Mutating a nanobody against a DUF4170 domain-containing protein

The target is a DUF4170 domain-containing protein from Acetobacteraceae.

Target sequence: MNDPLASREIWVVWGGIFRDTSFTDLEAGTEELHGPFHSLADAEKVWLERMRRMVDIASHRLFVLRAVPAAGNTP

Starting nanobody, numbered sequentially along the chain: QVQLVESGGGLVQAGGSLRLSCAASGSGLDFILMGWYRQAPGKQREVVATSTSTGITEYADSVKGRFTISRDNDKNTVDLQMNNLKPEDTADYYCRAENRNGEPPELGYWGQGTQVTVSS

This is the structural model for those sequences.
């Protein structure tokens, strides 16, 4: 039985403008999500383009995140 | 936790070449971006070249065609090959690495810098 997630990469680029440079509280209405991407290179390309466009906003931050199946407990 | 160590700077004649090297050591070596910046006396620090972990590169216009960045993810190194050097390339050169999921206070790391002097 094939596991469709065994060889597939799913990446997203997520973030926005935060209330300050501690990057803990996302400012309402500024959240952005890009993807899904099926390679790290595609995600990094978008990350780079968006970060360059927002370079003048110090509280803007984007993260490149690898999606994985949620962990489960097995008794 | 992460330390960046530069090497390869020095004095060189105009038209010459140098290769800068930067090695990262420590734990959590997962950088979305590594690169080189420079700062000449009395000027702001500027980006010279950067590379993402998958090899997407960017160069300052003033160095395109003369400088080449290369990155080795297995060794956690980033090198800058500088050819056809000009006196205006004289500066302190700094390595930088940015975490993939950078968090305050450590969004990224800087090296100590290495001086490049190009004499005419």
């Amino acid at each position: 039985m094939n596991d469709p997630l065994a060889s597939r990469e799913i990446w997203v680029v997520w973030g926005g403008i935060f209330r300050d440079t501690s990057f803990t509280d996302l400012e309402a209405g500024t959240e952005e999500l890009h993807g899904p991407f099926h390679s790290l290179a595609d995600a990094e390309k978008v990350w780079l383009e968006r970060m360059r466009r927002m370079v003048d906003i110090a509280s803007h931050r984007l993260f490149v995140l690898r999606a994985v199946p949620a962990a489960g407990n097995t008794p | 936790q992460v330390q960046l160590v530069e090497s390869g700077g020095g004095l060189v004649q105009a038209g010459g070449s140098l290769r800068l090297s930067c090695a990262a050591s420590g734990s959590g070596l997962d950088f979305i971006l590594m690169g080189w910046y420079r700062q000449a006396p009395g000027k702001q620090r500027e980006v010279v070249a950067t590379s993402t972990s998958t090899g997407i590169t960017e160069y300052a216009d003033s160095v395109k065609g003369r400088f080449t960045i290369s990155r080795d993810n297995d060794k956690n190194t980033v090198d800058l090959q500088m050819n056809n050097l000009k006196p205006e390339d004289t500066a302190d050169y700094y390595c930088r690495a940015e975490n993939r999921n950078g968090e305050p206070p450590e969004l990224g790391y800087w090296g100590q810098g290495t001086q490049v002097t190009v004499s005419s």

All structures and binding effects here are predictions from computer-built interfaces, not measurements.

The first mutant is S53R/G102P. Should it be adopted, the target is predicted to be held more weakly than by the starting design, which serves as the reference. Ser53, in the nanobody's CDR2, hydrogen bonds to target Glu44 through both backbone and side chain, while Gly102 in CDR3 only grazes target Arg61 and Phe63. The mutant cannot be placed reliably on the target, so its contacts are unknown and neither mutation can be singled out.

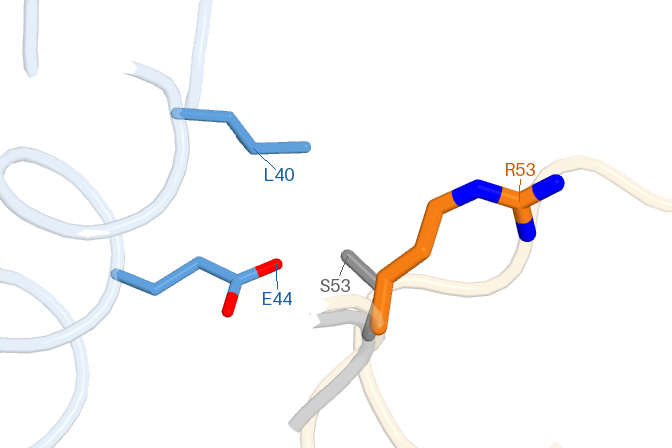
S53R near target Leu40 and Glu44, with the old side chain in gray, the new one in orange and target residues in blue. The close-ups each come from a single predicted structure, whose polar contacts are dashed; the description keeps to bonds found in a majority of the models.

The S53R/G108D mutant is predicted to bind about as well as the reference. Arg53 keeps the backbone hydrogen bond to target Glu44 and rests against target Leu40, but the serine's side-chain bond is gone, as is the salt bridge from nanobody Arg100 to Glu44. In CDR3, where Gly108 had no steady contact, Asp108 forms a salt bridge with target Arg61. Gains and losses may cancel, and the reference is unchanged.

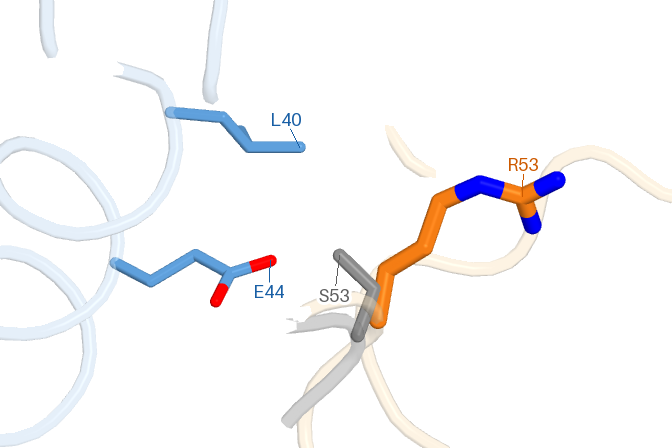
S53R with target Leu40 and Glu44.

After S53Y/T54F, the modelled interface is far less stable. Nanobody Ser53 and Thr54 both hydrogen bond to Glu44 on a target helix, and Thr54 also fits against Leu40 and Ala41 there. No trustworthy pose emerges for the mutant, but two aromatic rings probably cannot reproduce the close approach of two small hydroxyl-bearing side chains.

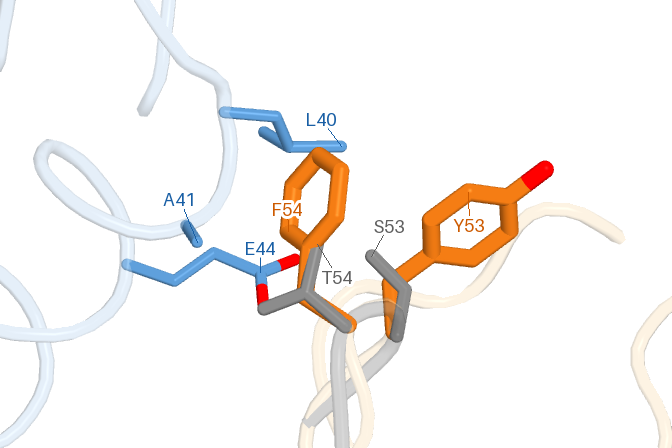
S53Y/T54F overlaid on the reference pose, with target Leu40, Ala41 and Glu44.

With T52K/L107E, the target is expected to be held far more weakly. Thr52 is another CDR2 hydrogen-bond partner of target Glu44, and Leu107 in CDR3 lies against target Phe23 and Arg61. Each new charge is opposite to that of a target neighbor, yet the mutant finds no dependable binding position. Charge pairing may be a poor substitute for a short hydrogen bond and a hydrophobic contact.

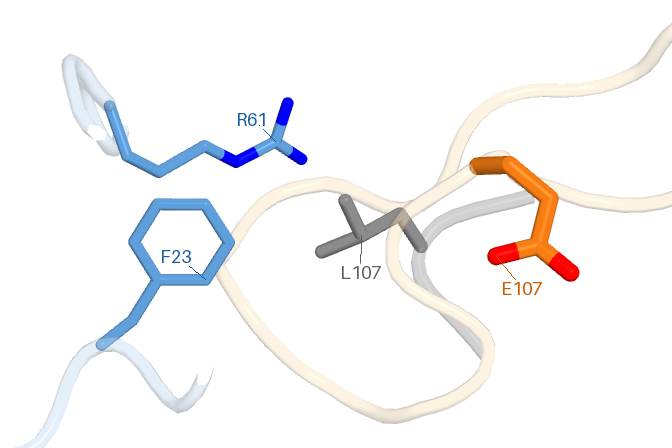
L107E overlaid on the reference pose, with target Phe23 and Arg61.

L33Y/G102S is computed to be a far worse binder than the reference. Leu33, in CDR1, makes a hydrophobic contact with target Trp47, whereas Gly102 hardly engages the target. A larger, more polar tyrosine may fit poorly against the tryptophan, although the mutant's pose is uncertain and the serine could share responsibility.

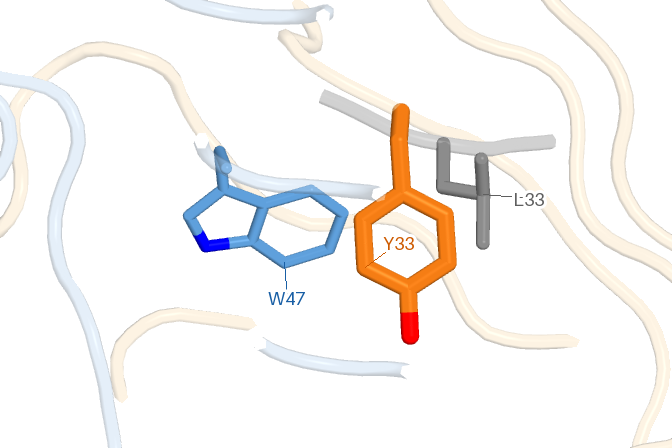
L33Y with target Trp47.

The predicted interface after N101D/G102D is less stable. Nanobody Asn101 leans on target Phe63, and Gly102 lies at the edge of that ring and of target Arg61. The new contacts cannot be established. One possibility is that two carboxylates beside a nonpolar surface cost more in lost hydration than the nearby arginine can repay.

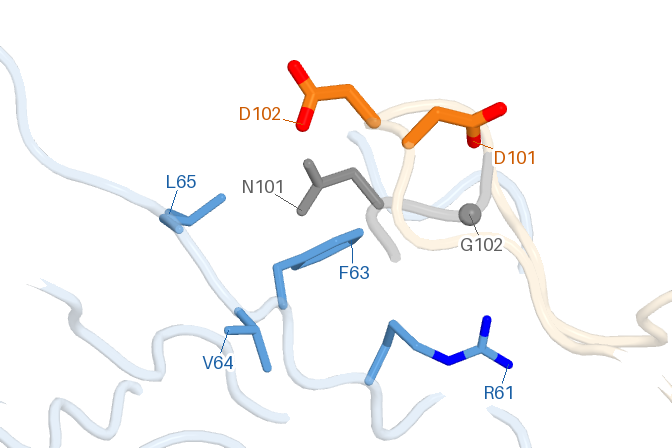
N101D/G102D with target Arg61, Phe63, Val64 and Leu65.

Should R100L/P104Y be adopted, the predicted hold on the target weakens. In CDR3, Arg100 touches target Leu40 and forms a salt bridge with target Glu44, while Pro104 sits against target Ser22 and Phe23. Leucine cannot make the arginine's polar bonds, and tyrosine lacks proline's restraint on the loop. Either change could matter, and the mutant's placement is too doubtful to distinguish them.

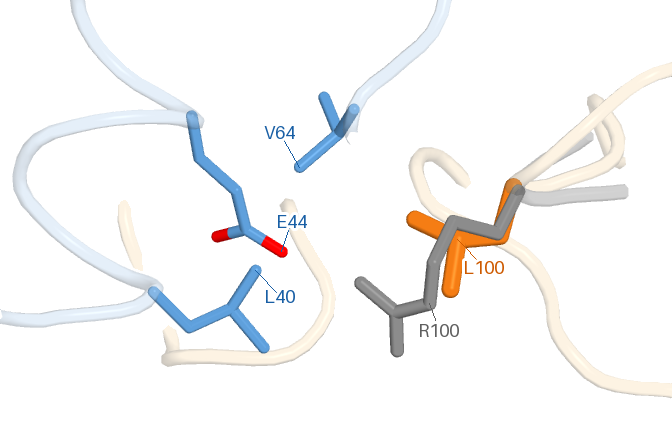
R100L with target Leu40, Glu44 and Val64.

The L33F/S53D mutant is expected to bind far worse than the reference, and it yields no reliable complex. Aspartate replaces a hydrogen-bond donor to target Glu44 with a like charge, which is likely to repel. Phenylalanine also enlarges the nanobody side chain facing target Trp47. Both aromatic replacements of Leu33 thus appear in much poorer mutants, though neither is tested alone.

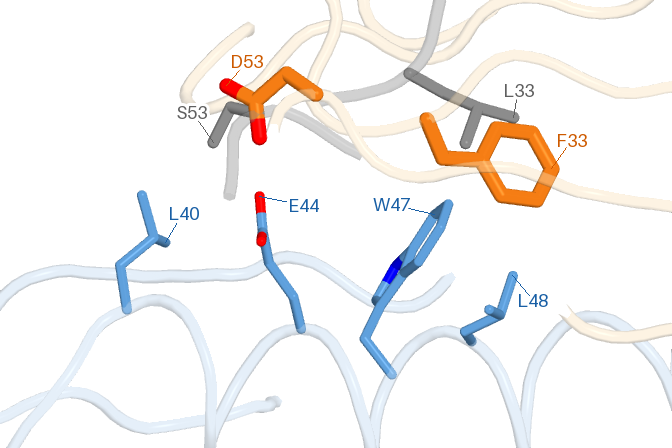
L33F/S53D with target Leu40, Glu44, Trp47 and Leu48.

With S53R alone, the modelled interface is less stable. The mutant has no well-defined pose, but the comparison suggests that serine's short hydrogen bond suits target Glu44 better than a long, positively charged side chain does. Since S53R/G108D matches the reference, it also suggests that Asp108 compensates for the arginine in that pair.

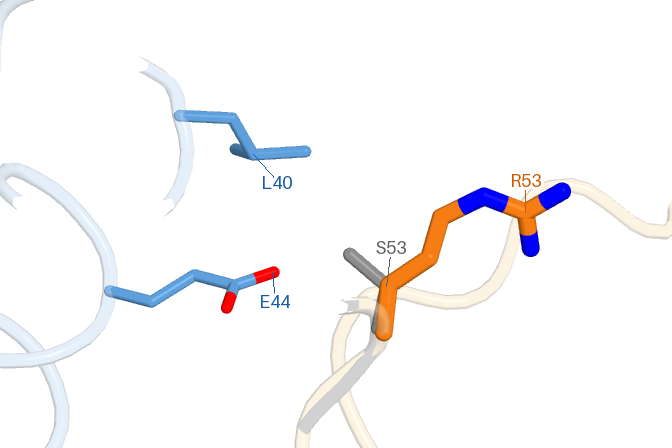
The single mutation S53R with target Leu40 and Glu44.

If N101G/G102P is adopted, the target is predicted to be held far more tightly. Gly101 only brushes target Phe63 and Leu65, and Pro102 takes over the contact with Phe63 from the former asparagine. Nanobody Arg100 gives up its salt bridge to Glu44, meets target Trp11, and hydrogen bonds to the backbone of target Val64 through both its own backbone and its side chain. Nanobody Pro104 leaves target Ser22 and Phe23. A flexible glycine followed by a rigid proline plausibly reshapes CDR3 to fit the target strand. Both mutations are carried forward in the new reference.

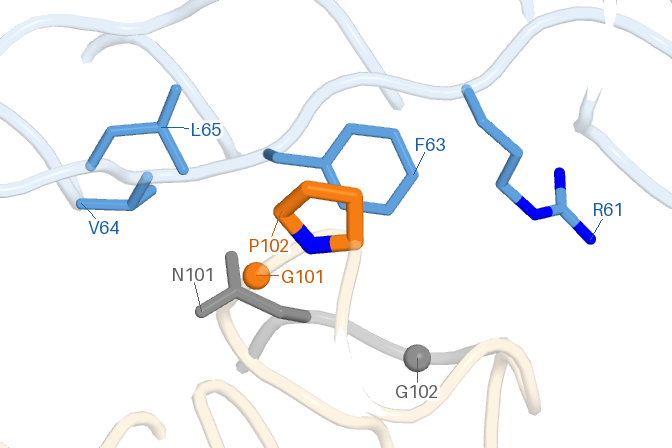
N101G/G102P with target Arg61, Phe63, Val64 and Leu65.

S53D/P105Y is a far worse binder than this reference in the predictions. Pro105 in CDR3 has only a glancing contact with target Ser22, although it may help shape the loop. Asp53 again sets a carboxylate where serine bonded to target Glu44. Repulsion would fit both Asp53 mutants, but each carries a second mutation and neither can be positioned with confidence.

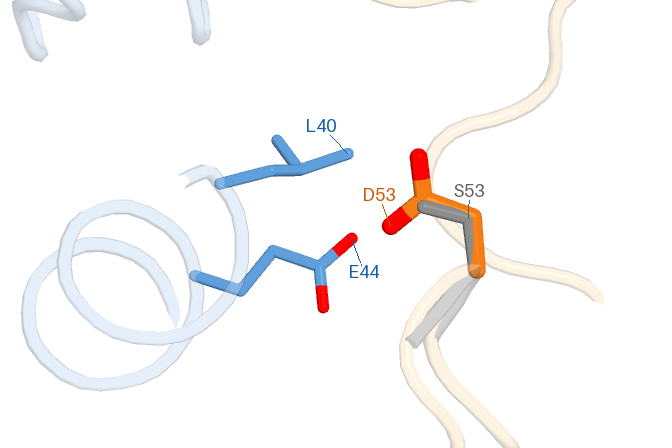
S53D overlaid on the reference pose, with target Leu40 and Glu44.

When S53R is made on the current reference, the computed interface is far less stable. Once more the serine that bonds twice to target Glu44 is replaced, and no convincing pose results. The reshaped CDR3 does not appear to make Ser53 dispensable.

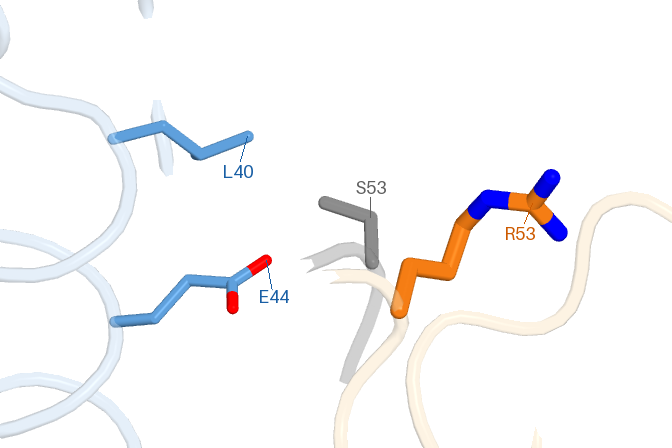
S53R in the Gly101/Pro102 background, with target Leu40 and Glu44.

Adopting T52N/I56N is expected to loosen the hold on the target greatly. In the reference, Thr52 hydrogen bonds to target Glu44 and touches target Leu48, while Ile56, also in CDR2, covers Glu44, Lys45 and Leu48 on the same helix. Asparagine can form hydrogen bonds but offers little nonpolar surface. Loss of that surface is a reasonable explanation, though the mutant's contacts remain unresolved.

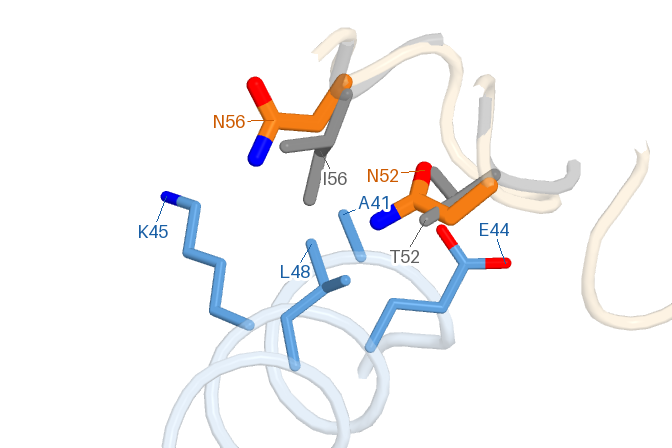
T52N/I56N overlaid on the reference pose, with target Ala41, Glu44, Lys45 and Leu48.

The G28F/G108D mutant is predicted to be a better binder than the reference. Position 28 in CDR1 has no lasting target contact as either glycine or phenylalanine. Asp108 again forms a salt bridge with target Arg61, and neighboring Leu107 trades its packing against that arginine for a backbone hydrogen bond to it. The contacts point toward Asp108, but an indirect effect of Phe28 is not excluded. Both mutations join the reference.

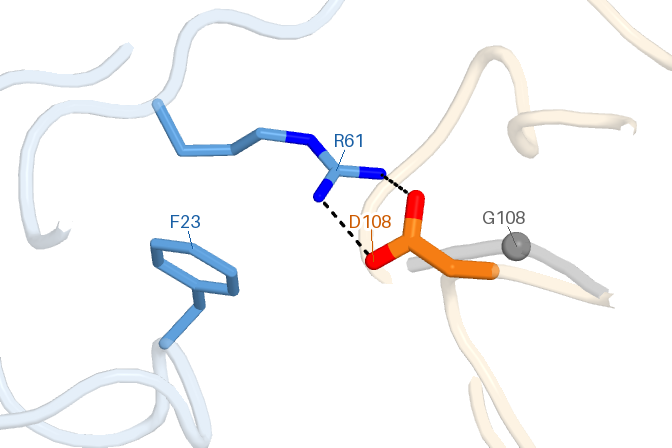
G108D with target Phe23 and Arg61.

After G101N/P102G, which restores the original residues at these positions, the modelled interface is far less stable. Asn101 gains a hydrogen bond to the backbone of target Val64, but Gly102 loses the proline's contacts with target Phe63 and Leu65. One added hydrogen bond apparently cannot replace the packing and loop shape of the Gly101/Pro102 pair.

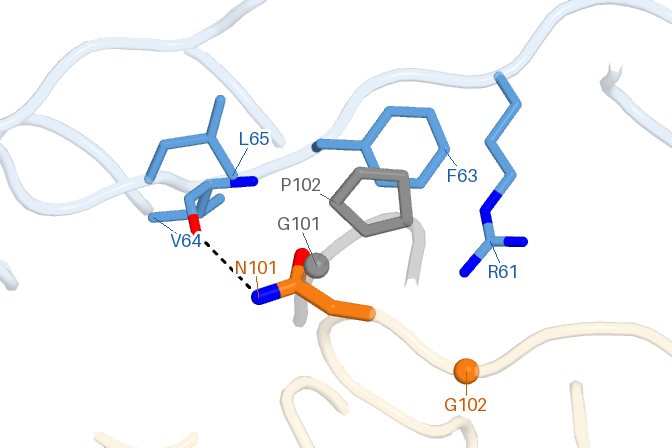
G101N/P102G with target Arg61, Phe63, Val64 and Leu65.

Should L107F be adopted, the target is predicted to be held more tightly. Leu107 touches target Phe23 and Phe63 and makes a backbone hydrogen bond to target Arg61. Phe107 instead lies against Phe23 and Arg61, and nanobody Gly101 now supplies a backbone bond to the arginine. The Asp108 salt bridge disappears, but so does a close approach of like charges between nanobody Arg96 and Arg61. An aromatic face can pair with both a phenyl ring and a guanidinium group, which may explain the gain. This mutant becomes the reference.

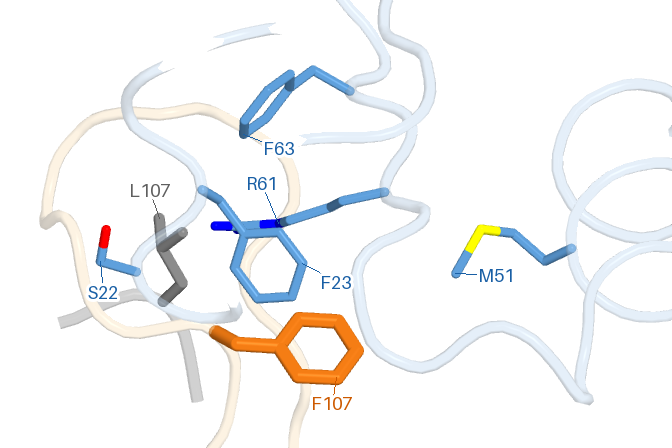
L107F with target Ser22, Phe23, Met51, Arg61 and Phe63.

T54V is computed to bind worse than the reference. Valine is close to threonine in shape and keeps the contacts with target Leu40, Ala41 and Glu44, including the backbone hydrogen bond. It lacks the hydroxyl that bonds to Glu44, the likeliest cause of the decline. CDR3 contacts shift too, with Gly101 and Phe107 letting go of target Arg61 and nanobody Arg96 drawing near it.

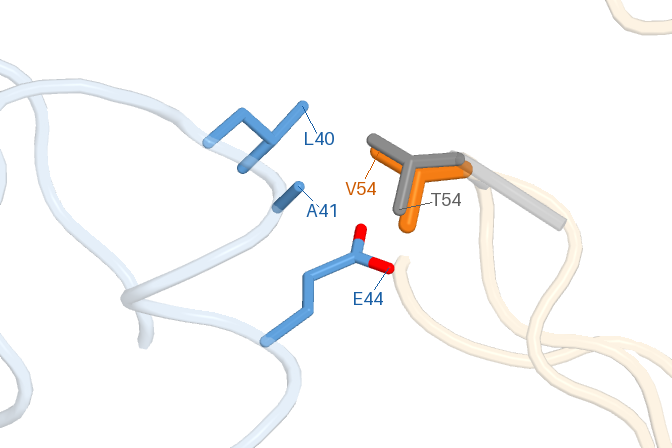
T54V with target Leu40, Ala41 and Glu44.

The predicted interface after T54H is far less stable. His54 retains the backbone bond to target Glu44 and the contact with Ala41, but loses the side-chain hydrogen bond and the packing against Leu40 and Glu44. Nanobody Gly101 again loses its bond to target Arg61, which again lies near nanobody Arg96. Valine and histidine together suggest that both the hydroxyl and the compact shape of threonine count.

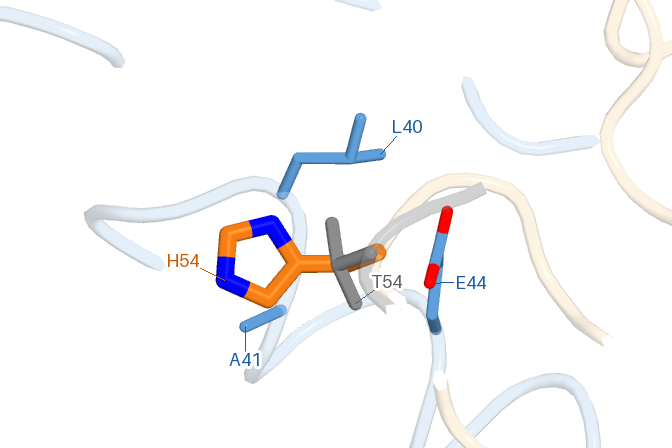
T54H with target Leu40, Ala41 and Glu44.

With F107I, the target is expected to be held more weakly. Like the earlier leucine, Ile107 touches target Phe23 and Phe63 rather than resting on target Arg61. The Asp108 salt bridge returns, but the Gly101 hydrogen bond is lost and nanobody Arg96 moves close to Arg61. Both aliphatic residues therefore trail phenylalanine, which supports a role for the ring. The reference stays as it is.

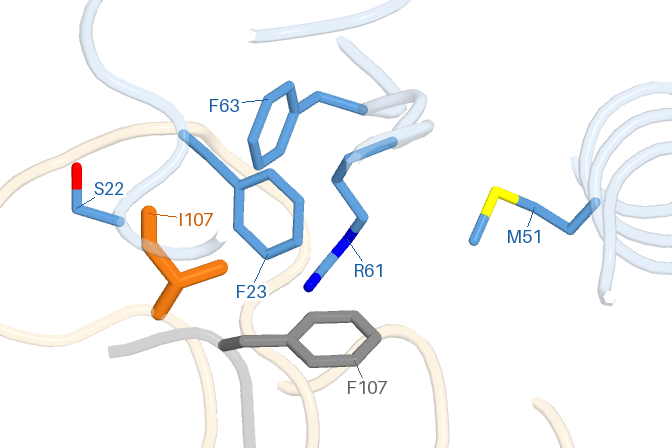
F107I with target Ser22, Phe23, Met51, Arg61 and Phe63.

The best design carries G28F/N101G/G102P/L107F/G108D. It is predicted to bind far better than the starting nanobody, and its interface is modelled with confidence.

Final sequence: QVQLVESGGGLVQAGGSLRLSCAASGSFLDFILMGWYRQAPGKQREVVATSTSTGITEYADSVKGRFTISRDNDKNTVDLQMNNLKPEDTADYYCRAENRGPEPPEFDYWGQGTQVTVSS

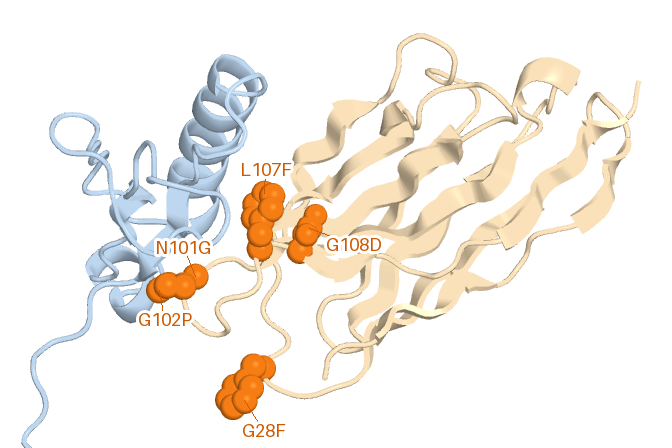
The final complex, with the target in pale blue, the nanobody in pale orange and the mutated side chains as orange spheres.

On the target's helix, the predictions favor small hydroxyl-bearing residues around Glu44, as supplied by nanobody Thr52, Ser53 and Thr54. Around them, nanobody Ile32 and Leu33 meet target Trp47, Ile56 covers target Glu44 and Lys45, and Glu58 pairs with target Arg52. Mutants with bulky or charged residues at positions 52 to 54 generally fare worse, even when the charge complements Glu44. Aromatics at 33 and asparagines at 52 and 56 also look unpromising, although that evidence comes from double mutants.

On the target's strand and loops, the predictions favor a CDR3 in which Arg100 bonds to the backbone of target Val64, the Gly101/Pro102 pair sets a proline against target Phe63, and an aromatic residue at 107 meets target Phe23 and Arg61. They disfavor glycine at 102 paired with asparagine at 101, and aliphatic replacements for Phe107. Asp108 and Phe28 are less certain requirements, since they enter together and neither makes a steady target contact in the final complex.